# Nanobody Variants Against a Bacterial Acyltransferase Domain Protein

The target is a bacterial phospholipid/glycerol acyltransferase domain-containing protein.

Target sequence: MDVLFFRKINMKKIIGKYLLKLLGWKLKIHGDPKVLDRCILVVAPHTHNDEYLLGNFAFWQLGKPLKIIIKDAHTKAWYGGIVKALGGIGIDRSQRNDLVNFVANEFKKEDFALVITPEGTRSFVEKWRKGFYHMAMTAKVPIVLAAGDFKTKTIYLGYHLPYEKYSTMSYEEILDDFRNYFIAHEIHPKVKENWNPNFQ

Starting nanobody, numbered sequentially rather than by an antibody scheme: EVQLVESGGGLVQPGGSLRLSCTASGMDSKLNVMGWYRQAPGNQRELAATINREGRTLYADSVKGRFTISRDKNTVYLQMNSLKPEDTAVYYCHLTLVREYTPQYYYWGQGTQVTVSS

Predicted structure:
């Protein structure tokens, strides 16, 4: 690994740290941050696009790869370079039809945190999508929560269920664990009316 | 050792009221959630209500407006009004000790029967 490669990594960490500091945001990392190297990263509440940008800045500061699955039209557009720089993985229609296996195969190739927003939208929903659970079960990676508290401007990272734990839990037990986390920490989303703390 | 002591429960007519209480002892965590889950025969255990240390509550949709959870330090109360036969279940006091890192610790009471029958 040459000196220019080390300098590019250090520049991203410095830029991420500076951007978060400039925006007044703090990171609070629970436990050993190594879990963030290879995981399904469940981002909730998801009520605004700011959460994705803040997440990227946080992972730049940590020096860890963060990726998100998006439609390949966005990676092929005139702004596609920015999307890829923010970790966008473009997928086509056939890949969307077998997304669980696609994700599992990507984890065989390299380590990263995959952003999943199980709400599926930034609007109020009653039910979360199960995709994160099936992806994690198939890839056998930890499920890690990432939450932004917009009242305190704090990004919480690292609370997780390892495969050995969640593989013995029902889906409802996993959701209940997460609901208890959110109520205990009093997470305040950017758009309060779009968050359902009693998600199913 | 964490212990949950439940009280309340019993038999009431539809439209009646009951008040459950639960006291937790042996806790040393500042971040916790207390509340009740319920389990009717043949069903899975489901949330009824929870409350954190600061008084923030969460209710199941089926009990909203009829149940009120409240808390005084390590004691939690569930006021159950306008009871329906569908509320018939064993009610379990629940404590989650929330950790900044994994895992969270879960504790359950022995359960108290609530029966709503004419």
């Amino acid at each position: 690994m040459d000196v220019l490669f080390f300098r590019k990594i250090n520049m991203k960490k410095i830029i991420g740290k500076y951007l978060l500091k400039l925006l007044g945001w703090k990171l609070k990392i629970h436990g050993d941050p190594k879990v963030l190297d290879r995981c399904i990263l469940v981002v909730a509440p998801h009520t605004h696009n700011d959460e994705y940008l803040l997440g990227n800045f946080a992972f730049w500061q940590l020096g860890k790869p963060l990726k998100i699955i998006i439609k390949d039209a966005h990676t092929k557009a005139w702004y596609g370079g920015i999307v890829k720089a923010l970790g966008g993985i473009g997928i086509d229609r056939s890949q969307r039809n077998d997304l669980v296996n696609f994700v599992a195969n990507e984890f065989k190739k390299e380590d990263f945190a995959l952003v999943i927003t199980p709400e599926g939208t930034r609007s109020f929903v009653e039910k979360w999508r199960k995709g994160f659970y099936h992806m994690a079960m198939t890839a056998k990676v930890p499920i890690v929560l990432a939450a932004g508290d917009f009242k305190t401007k704090t990004i919480y990272l690292g609370y997780h269920l390892p495969y050995e734990k969640y593989s013995t839990m029902s889906y409802e037990e996993i959701l209940d664990d997460f609901r208890n986390y959110f109520i205990a920490h009093e997470i305040h989303p950017k758009v309060k009316e779009n968050w359902n703390p009693n998600f199913q | 050792e964490v212990q949950l002591v439940e009280s309340g429960g019993g038999l009431v007519q539809p439209g009646g009221s009951l008040r459950l209480s639960c006291t937790a002892s042996g806790m040393d965590s500042k971040l916790n959630v207390m509340g009740w889950y319920r389990q009717a025969p043949g069903n899975q255990r489901e949330l009824a209500a929870t409350i954190n240390r600061e008084g923030r509550t969460l209710y199941a949709d089926s009990v909203k407006g009829r149940f009120t959870i409240s808390r005084d330090k390590n004691t939690v109360y569930l006021q159950m009004n306008s009871l329906k036969p569908e509320d018939t279940a064993v009610y379990y006091c629940h404590l989650t000790l929330v950790r900044e890192y994994t895992p969270q610790y879960y504790y359950w009471g022995q359960g108290t029967q609530v029966t709503v029958s004419s």

All structures and binding changes described here are computed predictions, not laboratory measurements.

## CDR2 and the target's C-terminal region

The first variant carries N52R. Binder Asn52 rests against target Ile183 and Glu186, hydrogen bonding to Glu186 and to the Ile183 backbone. Benchmarked against the parent sequence, meaning the best design so far, the variant ranks lower for predicted binding. It has no reliable pose, but arginine may be too long to reproduce those hydrogen bonds.

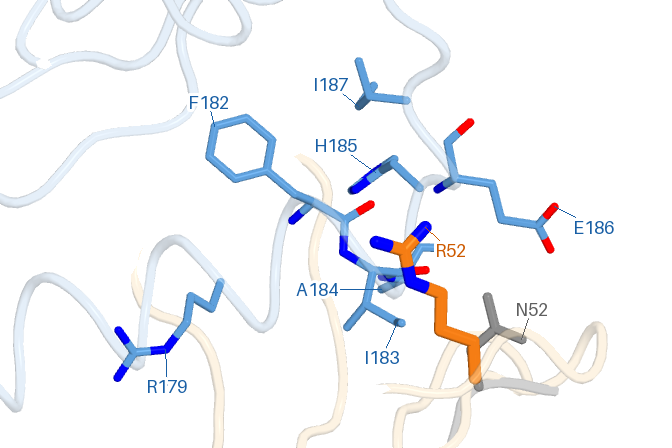
N52R is overlaid on the parent pose near target Ile183 and Glu186, with the old side chain gray, the new one orange and target residues blue. Each close-up shows one of several predicted models, with close polar atoms joined by dashes; the text follows the consensus of the predictions, so the two can differ.

L58H replaces a CDR2 leucine that lies against target Pro197 and Asn198. This binder is predicted to bind far more weakly than the parent sequence. Its placement is uncertain, although a flat, polar imidazole is plausibly a poor substitute for an aliphatic group beside proline.

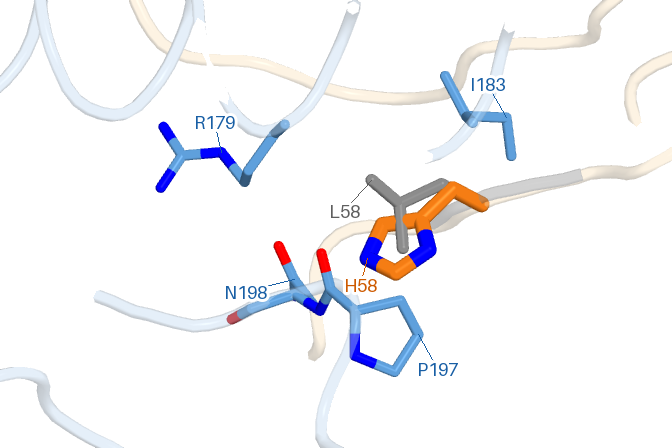
L58H is overlaid on the parent pose near target Pro197 and Asn198.

L58F/Y59F alters the same leucine along with binder Tyr59, whose backbone hydrogen bonds to target Asn198. The modelled interaction is greatly weakened. No dependable pose emerges, and the cost of enlarging residue 58 cannot be separated here from that of removing the tyrosine hydroxyl.

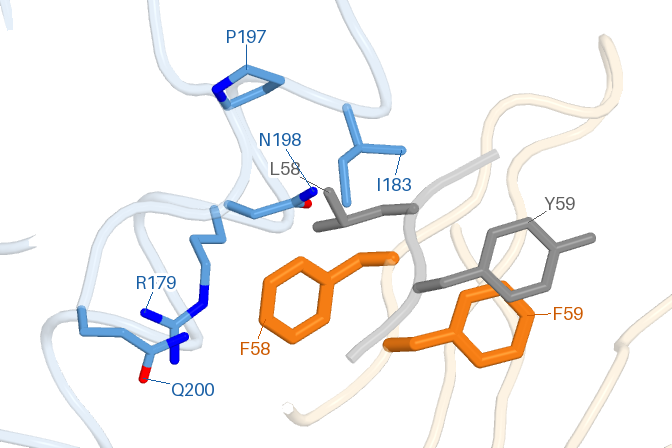
L58F/Y59F is shown with target Ile183, Pro197, Asn198 and Gln200.

N52L removes the binder amide that hydrogen bonds to target Ile183 and Glu186. In the predictions, it appears to compromise binding severely, and the pose is again unresolved. Leucine is close to asparagine in size, so the two substitutions together suggest that this site needs both compactness and polarity.

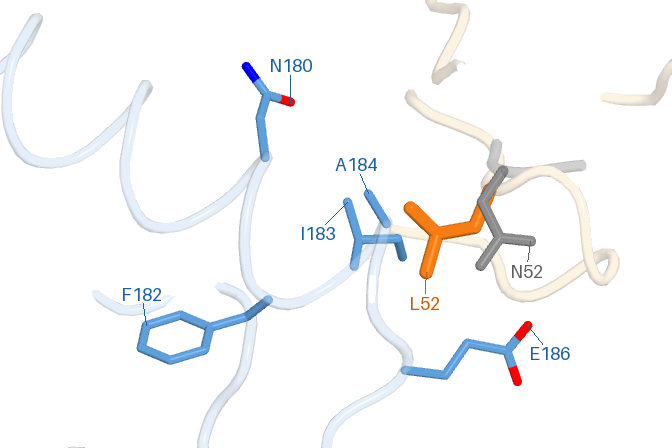
N52L is overlaid on the parent pose beside target Ile183, Ala184 and Glu186.

R56L changes a CDR2 arginine that leans on target Ile183 and Glu186 without forming a salt bridge. The variant ranks higher for predicted binding and becomes the parent sequence. Leu56 keeps both partners, probably offering Ile183 a nonpolar surface without the cost of immobilizing and desolvating a long, charged side chain.

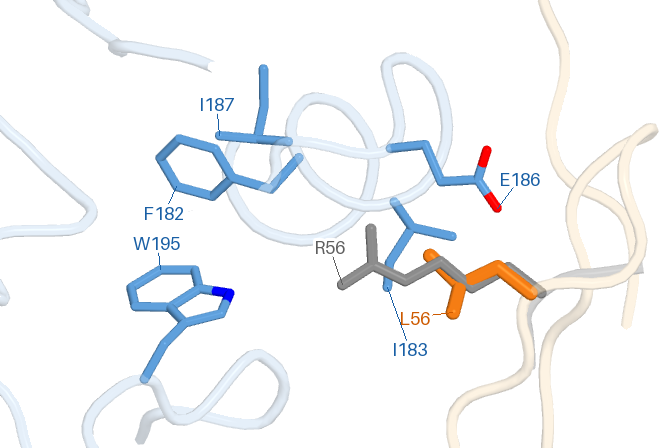
R56L is shown with target Ile183, Glu186 and Trp195.

## The CDR3 tip and the CDR2 flank

Y101N alters a CDR3 tyrosine that touches target His30, Gly31 and His160, with a backbone hydrogen bond to His160. This binder is expected to bind more strongly than the parent sequence, and the mutation is carried forward. Asn101 contacts only Gly31, while binder Gln104 gains a hydrogen bond to target Asp177 and binder Val98 leaves target Ala184. A small polar residue may let the loop settle more favorably.

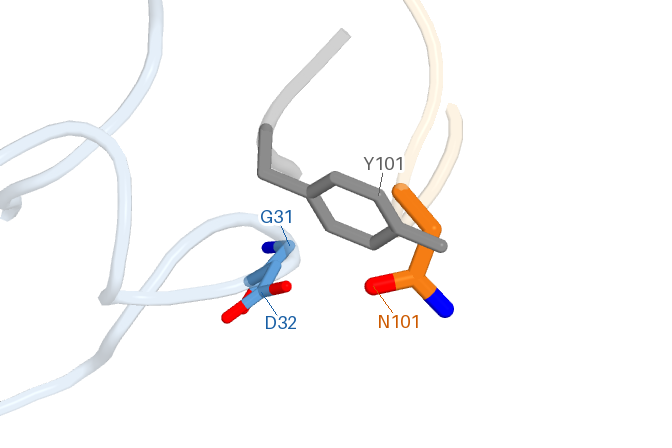
Y101N appears near target Gly31 and Asp32, with the earlier binder overlaid on the new pose.

N32I/L58V combines mutations at CDR1 Asn32, which grazes target Ala184, and Leu58, now against target Ile183, Pro197 and Asn198. The computed interaction is greatly weakened. Ile32 finds no stable partner, and Val58 keeps the leucine's neighbors. Among other shifts, binder Leu56 loses Ile183 and binder Asp61 approaches the like-charged target Glu126. The shorter valine may reseat CDR2, though either mutation could be responsible.

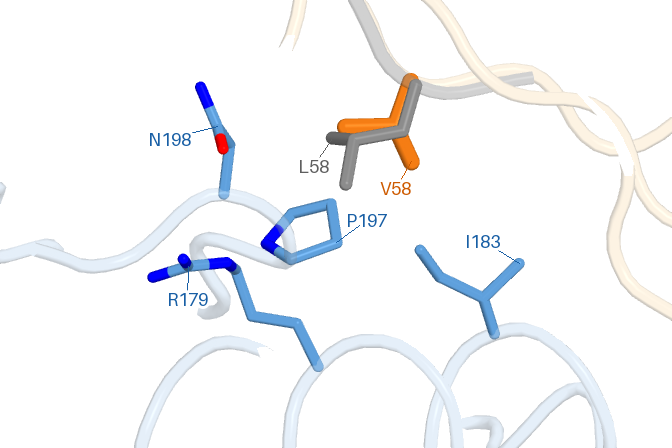
L58V is shown with target Arg179, Ile183, Pro197 and Asn198.

L58F alone enlarges the side chain facing target Ile183, Pro197 and Asn198. It appears to compromise predicted binding severely. Phe58 retains Ile183 and Pro197 but loses Asn198, and binder Leu56 again parts from Ile183. Hydrophobicity alone seems insufficient at a site that probably selects for leucine's shape.

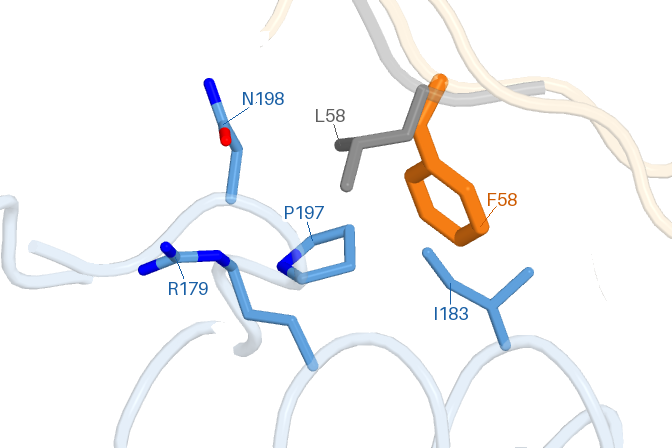
L58F is drawn beside target Ile183, Pro197 and Asn198.

N101I replaces the CDR3 asparagine resting on target Gly31. Against the parent sequence, this variant ranks lower for predicted binding. Ile101 makes no lasting contact, and although some contacts form elsewhere, binder Gln104 loses target Tyr181 and a backbone hydrogen bond to target Tyr159. Like tyrosine, isoleucine may suit this loop less well than asparagine, which readily adopts turn conformations.

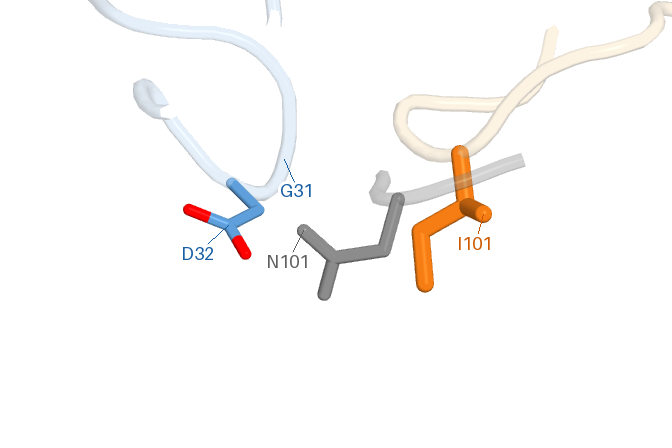
N101I is shown near target Gly31 and Asp32.

T102N changes the adjacent CDR3 threonine, which only brushes target Tyr159. This binder is predicted to bind about as strongly as the parent sequence and is not retained. Asn102 lies against Tyr159 and hydrogen bonds to the backbone and side chain of target His160, but binder Gln104 loses its backbone bond to Tyr159. These gains and losses may cancel.

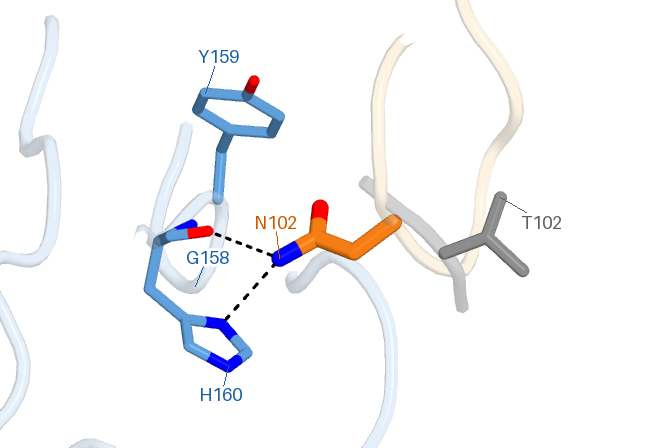
T102N is shown with target Gly158, Tyr159 and His160.

## The helix face around target Asp177 and Asn180

T96F mutates a threonine near the base of CDR3 whose only partner is target Asn180. The modelled interaction is strengthened, and Phe96 joins the parent sequence. The ring reaches target Tyr159, Asn180, Tyr181 and Ala184, while binder Leu31 gains Ala184 and binder Val98 gains Tyr159. Filling this space between helix and strand apparently outweighs the contacts that binder Gln104 gives up.

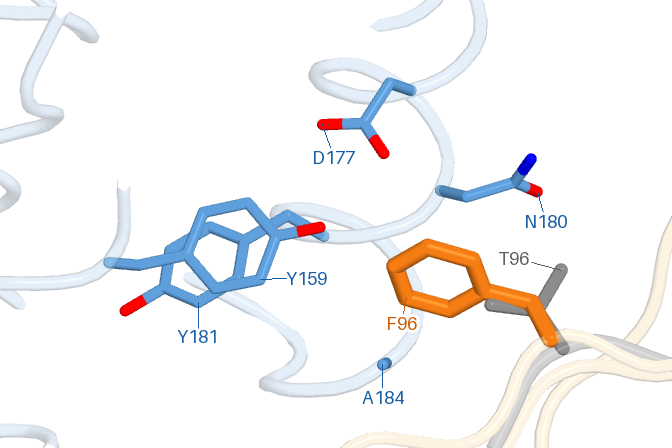
T96F is shown among target Tyr159, Asn180, Tyr181 and Ala184.

Y106H replaces a CDR3 tyrosine that both rests on and hydrogen bonds to target Asp177. The mutation appears neutral for predicted binding, so Tyr106 stays. His106 keeps the hydrogen bond without the packing, suggesting that the larger ring adds little.

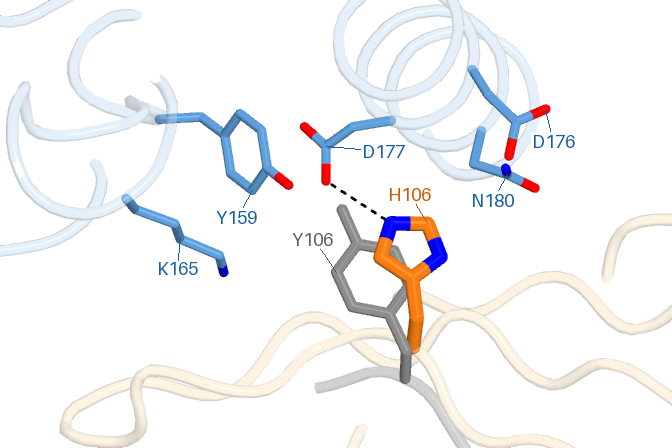
Y106H is shown with target Lys165, Asp176 and Asp177.

E54T/F96S changes CDR2 Glu54, in marginal contact with target Glu186, and removes the ring spanning target Tyr159, Asn180, Tyr181 and Ala184. The variant ranks below the parent sequence for predicted binding. Thr54 touches and hydrogen bonds to Glu186, but Ser96 scarcely reaches Asn180, and binder Tyr37 loses its hydrogen bond to that residue. Given the T96F result, the missing ring is the likelier cause.

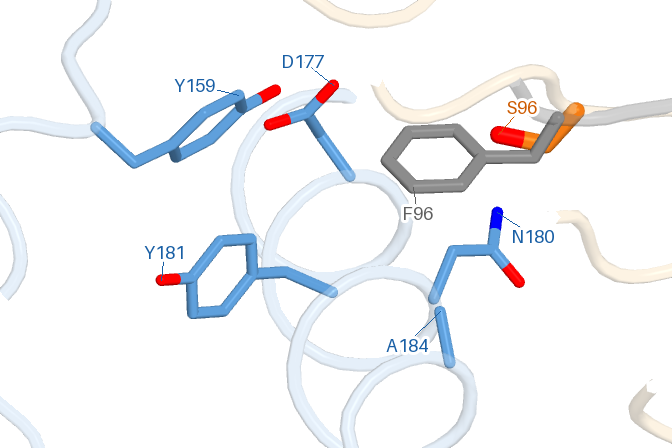
F96S is shown with target Tyr159, Asn180, Tyr181 and Ala184.

E54D/Q104K shortens the binder acid near target Glu186 and replaces CDR3 Gln104, which contacts target Tyr159 and hydrogen bonds to Asp177. This binder is expected to bind more weakly than the parent sequence. Asp54 puts negative charge close to Glu186, Lys104 has no consistent partner, and binder Phe96 loses Tyr159. Repulsion and a loosened CDR3 could both contribute.

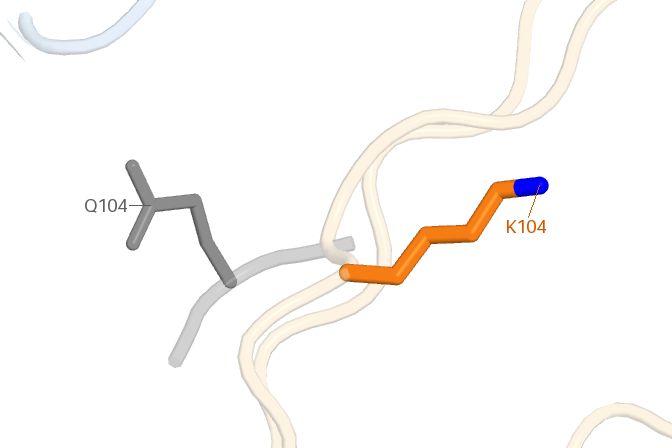
Q104K is shown with the earlier binder overlaid on the new pose and no target residue near enough to draw.

## CDR2 around target Ile183 and Glu186

E54R/T102S reverses the charge of the binder residue skimming target Glu186 and trims Thr102, whose backbone now hydrogen bonds to target His30. The predicted interaction is strengthened, and both mutations enter the parent sequence. Arg54 lies against Glu186 and forms a salt bridge with it, while Ser102 preserves the backbone bond. Charge complementarity is a plausible explanation, although neither mutation is tested alone.

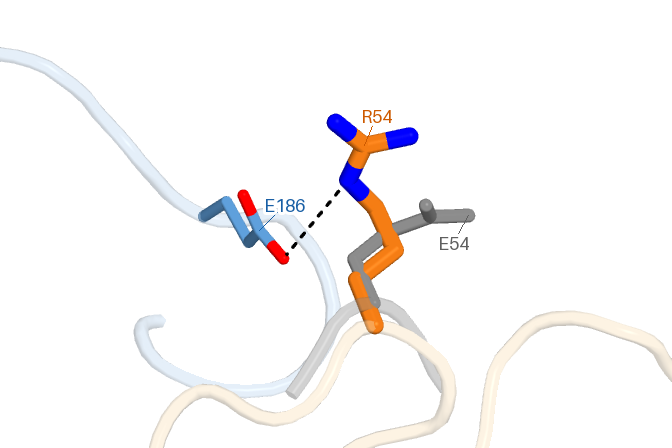
E54R is shown beside target Glu186.

T50L/L56D alters two CDR2 residues: Thr50, at the fringe of target Asn180, and Leu56, which covers target Ile183 and Glu186. The pair appears to compromise computed binding. Leu50 remains peripheral, whereas Asp56 trades the leucine's packing for a like charge near Glu186. Binder Asn52 also loses its hydrogen bond to Glu186, and binder Phe96 and Val98 leave target Tyr159. Repulsion is a likely cause, but an effect of Leu50 cannot be excluded.

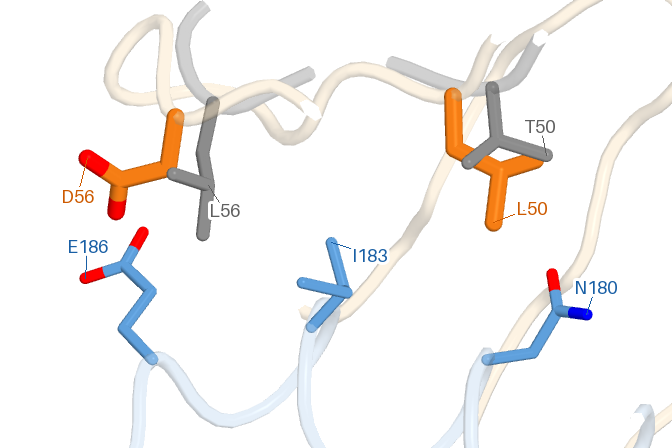
T50L/L56D is shown with target Asn180, Ile183 and Glu186.

L58F recurs in the current parent sequence, where the leucine meets target Arg179, Ile183 and Asn198. The variant ranks far lower for predicted binding. Phe58 keeps the same partners, so its own contacts do not explain the drop. Elsewhere, binder Tyr37 loses its hydrogen bond to target Asp176, and binder Leu56 and Val98 lose target Glu186 and Tyr159, respectively. The bulkier ring may displace the nanobody as a whole.

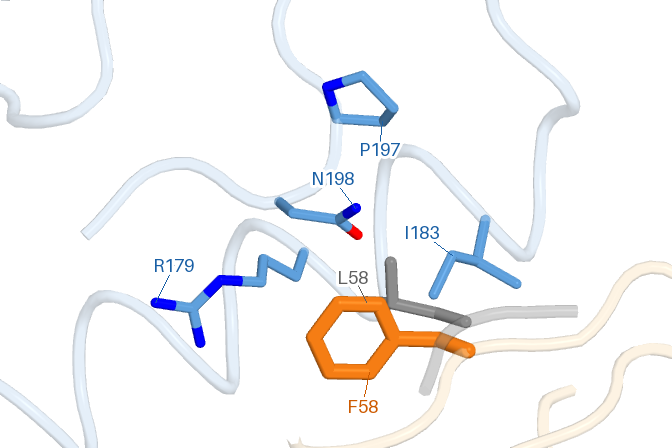
L58F is shown among target Arg179, Ile183, Pro197 and Asn198.

## The interface as a whole

The best design carries E54R/R56L/T96F/Y101N/T102S. It ranks far above the starting nanobody for predicted binding, and its interface is modelled with confidence.

Final sequence: EVQLVESGGGLVQPGGSLRLSCTASGMDSKLNVMGWYRQAPGNQRELAATINRRGLTLYADSVKGRFTISRDKNTVYLQMNSLKPEDTAVYYCHLFLVRENSPQYYYWGQGTQVTVSS

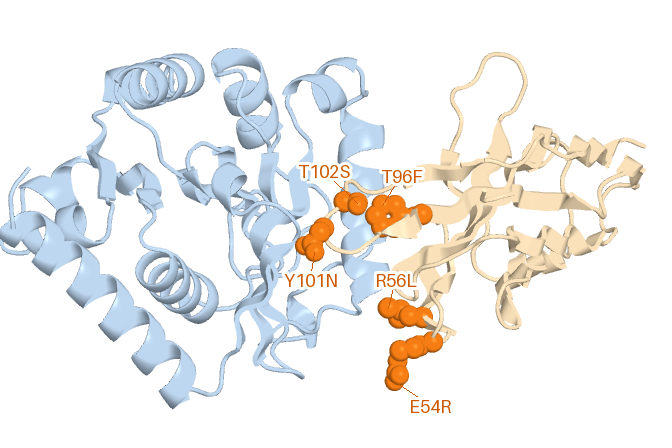
The final complex is shown with the target pale blue, the binder pale orange and side chains that differ from the start as orange spheres.

The predictions favor a binder that covers the target helix bearing Asp176 through His185, with a closely fitted CDR2 at one end. Binder position 58 prefers leucine, which rests on target Arg179, Ile183 and Asn198. Position 52 prefers asparagine, with its hydrogen bonds to Glu186 and the Ile183 backbone. Leucine is favored at 56, and arginine at 54 probably helps by pairing with Glu186.

In CDR3, the predictions favor an aromatic ring at 96 against target Tyr159, Asn180 and Tyr181, and a small polar residue at 101 beside target Gly31. Target Asp177 appears well served by neutral hydrogen bond donors, namely glutamine at 104 and tyrosine or histidine at 106. Position 102 tolerates several small polar residues. Binder Leu31, Val33 and framework Tyr37 also contact the helix, although their preferences remain untested.

The predictions argue most strongly against replacing Leu58 or making position 52 hydrophobic. They also disfavor arginine at 52, bulky or hydrophobic residues at 101, and small residues at 96. With less certainty, because the evidence comes from paired mutations, they discourage lysine at 104 and acidic side chains at 54 or 56 beside target Glu186.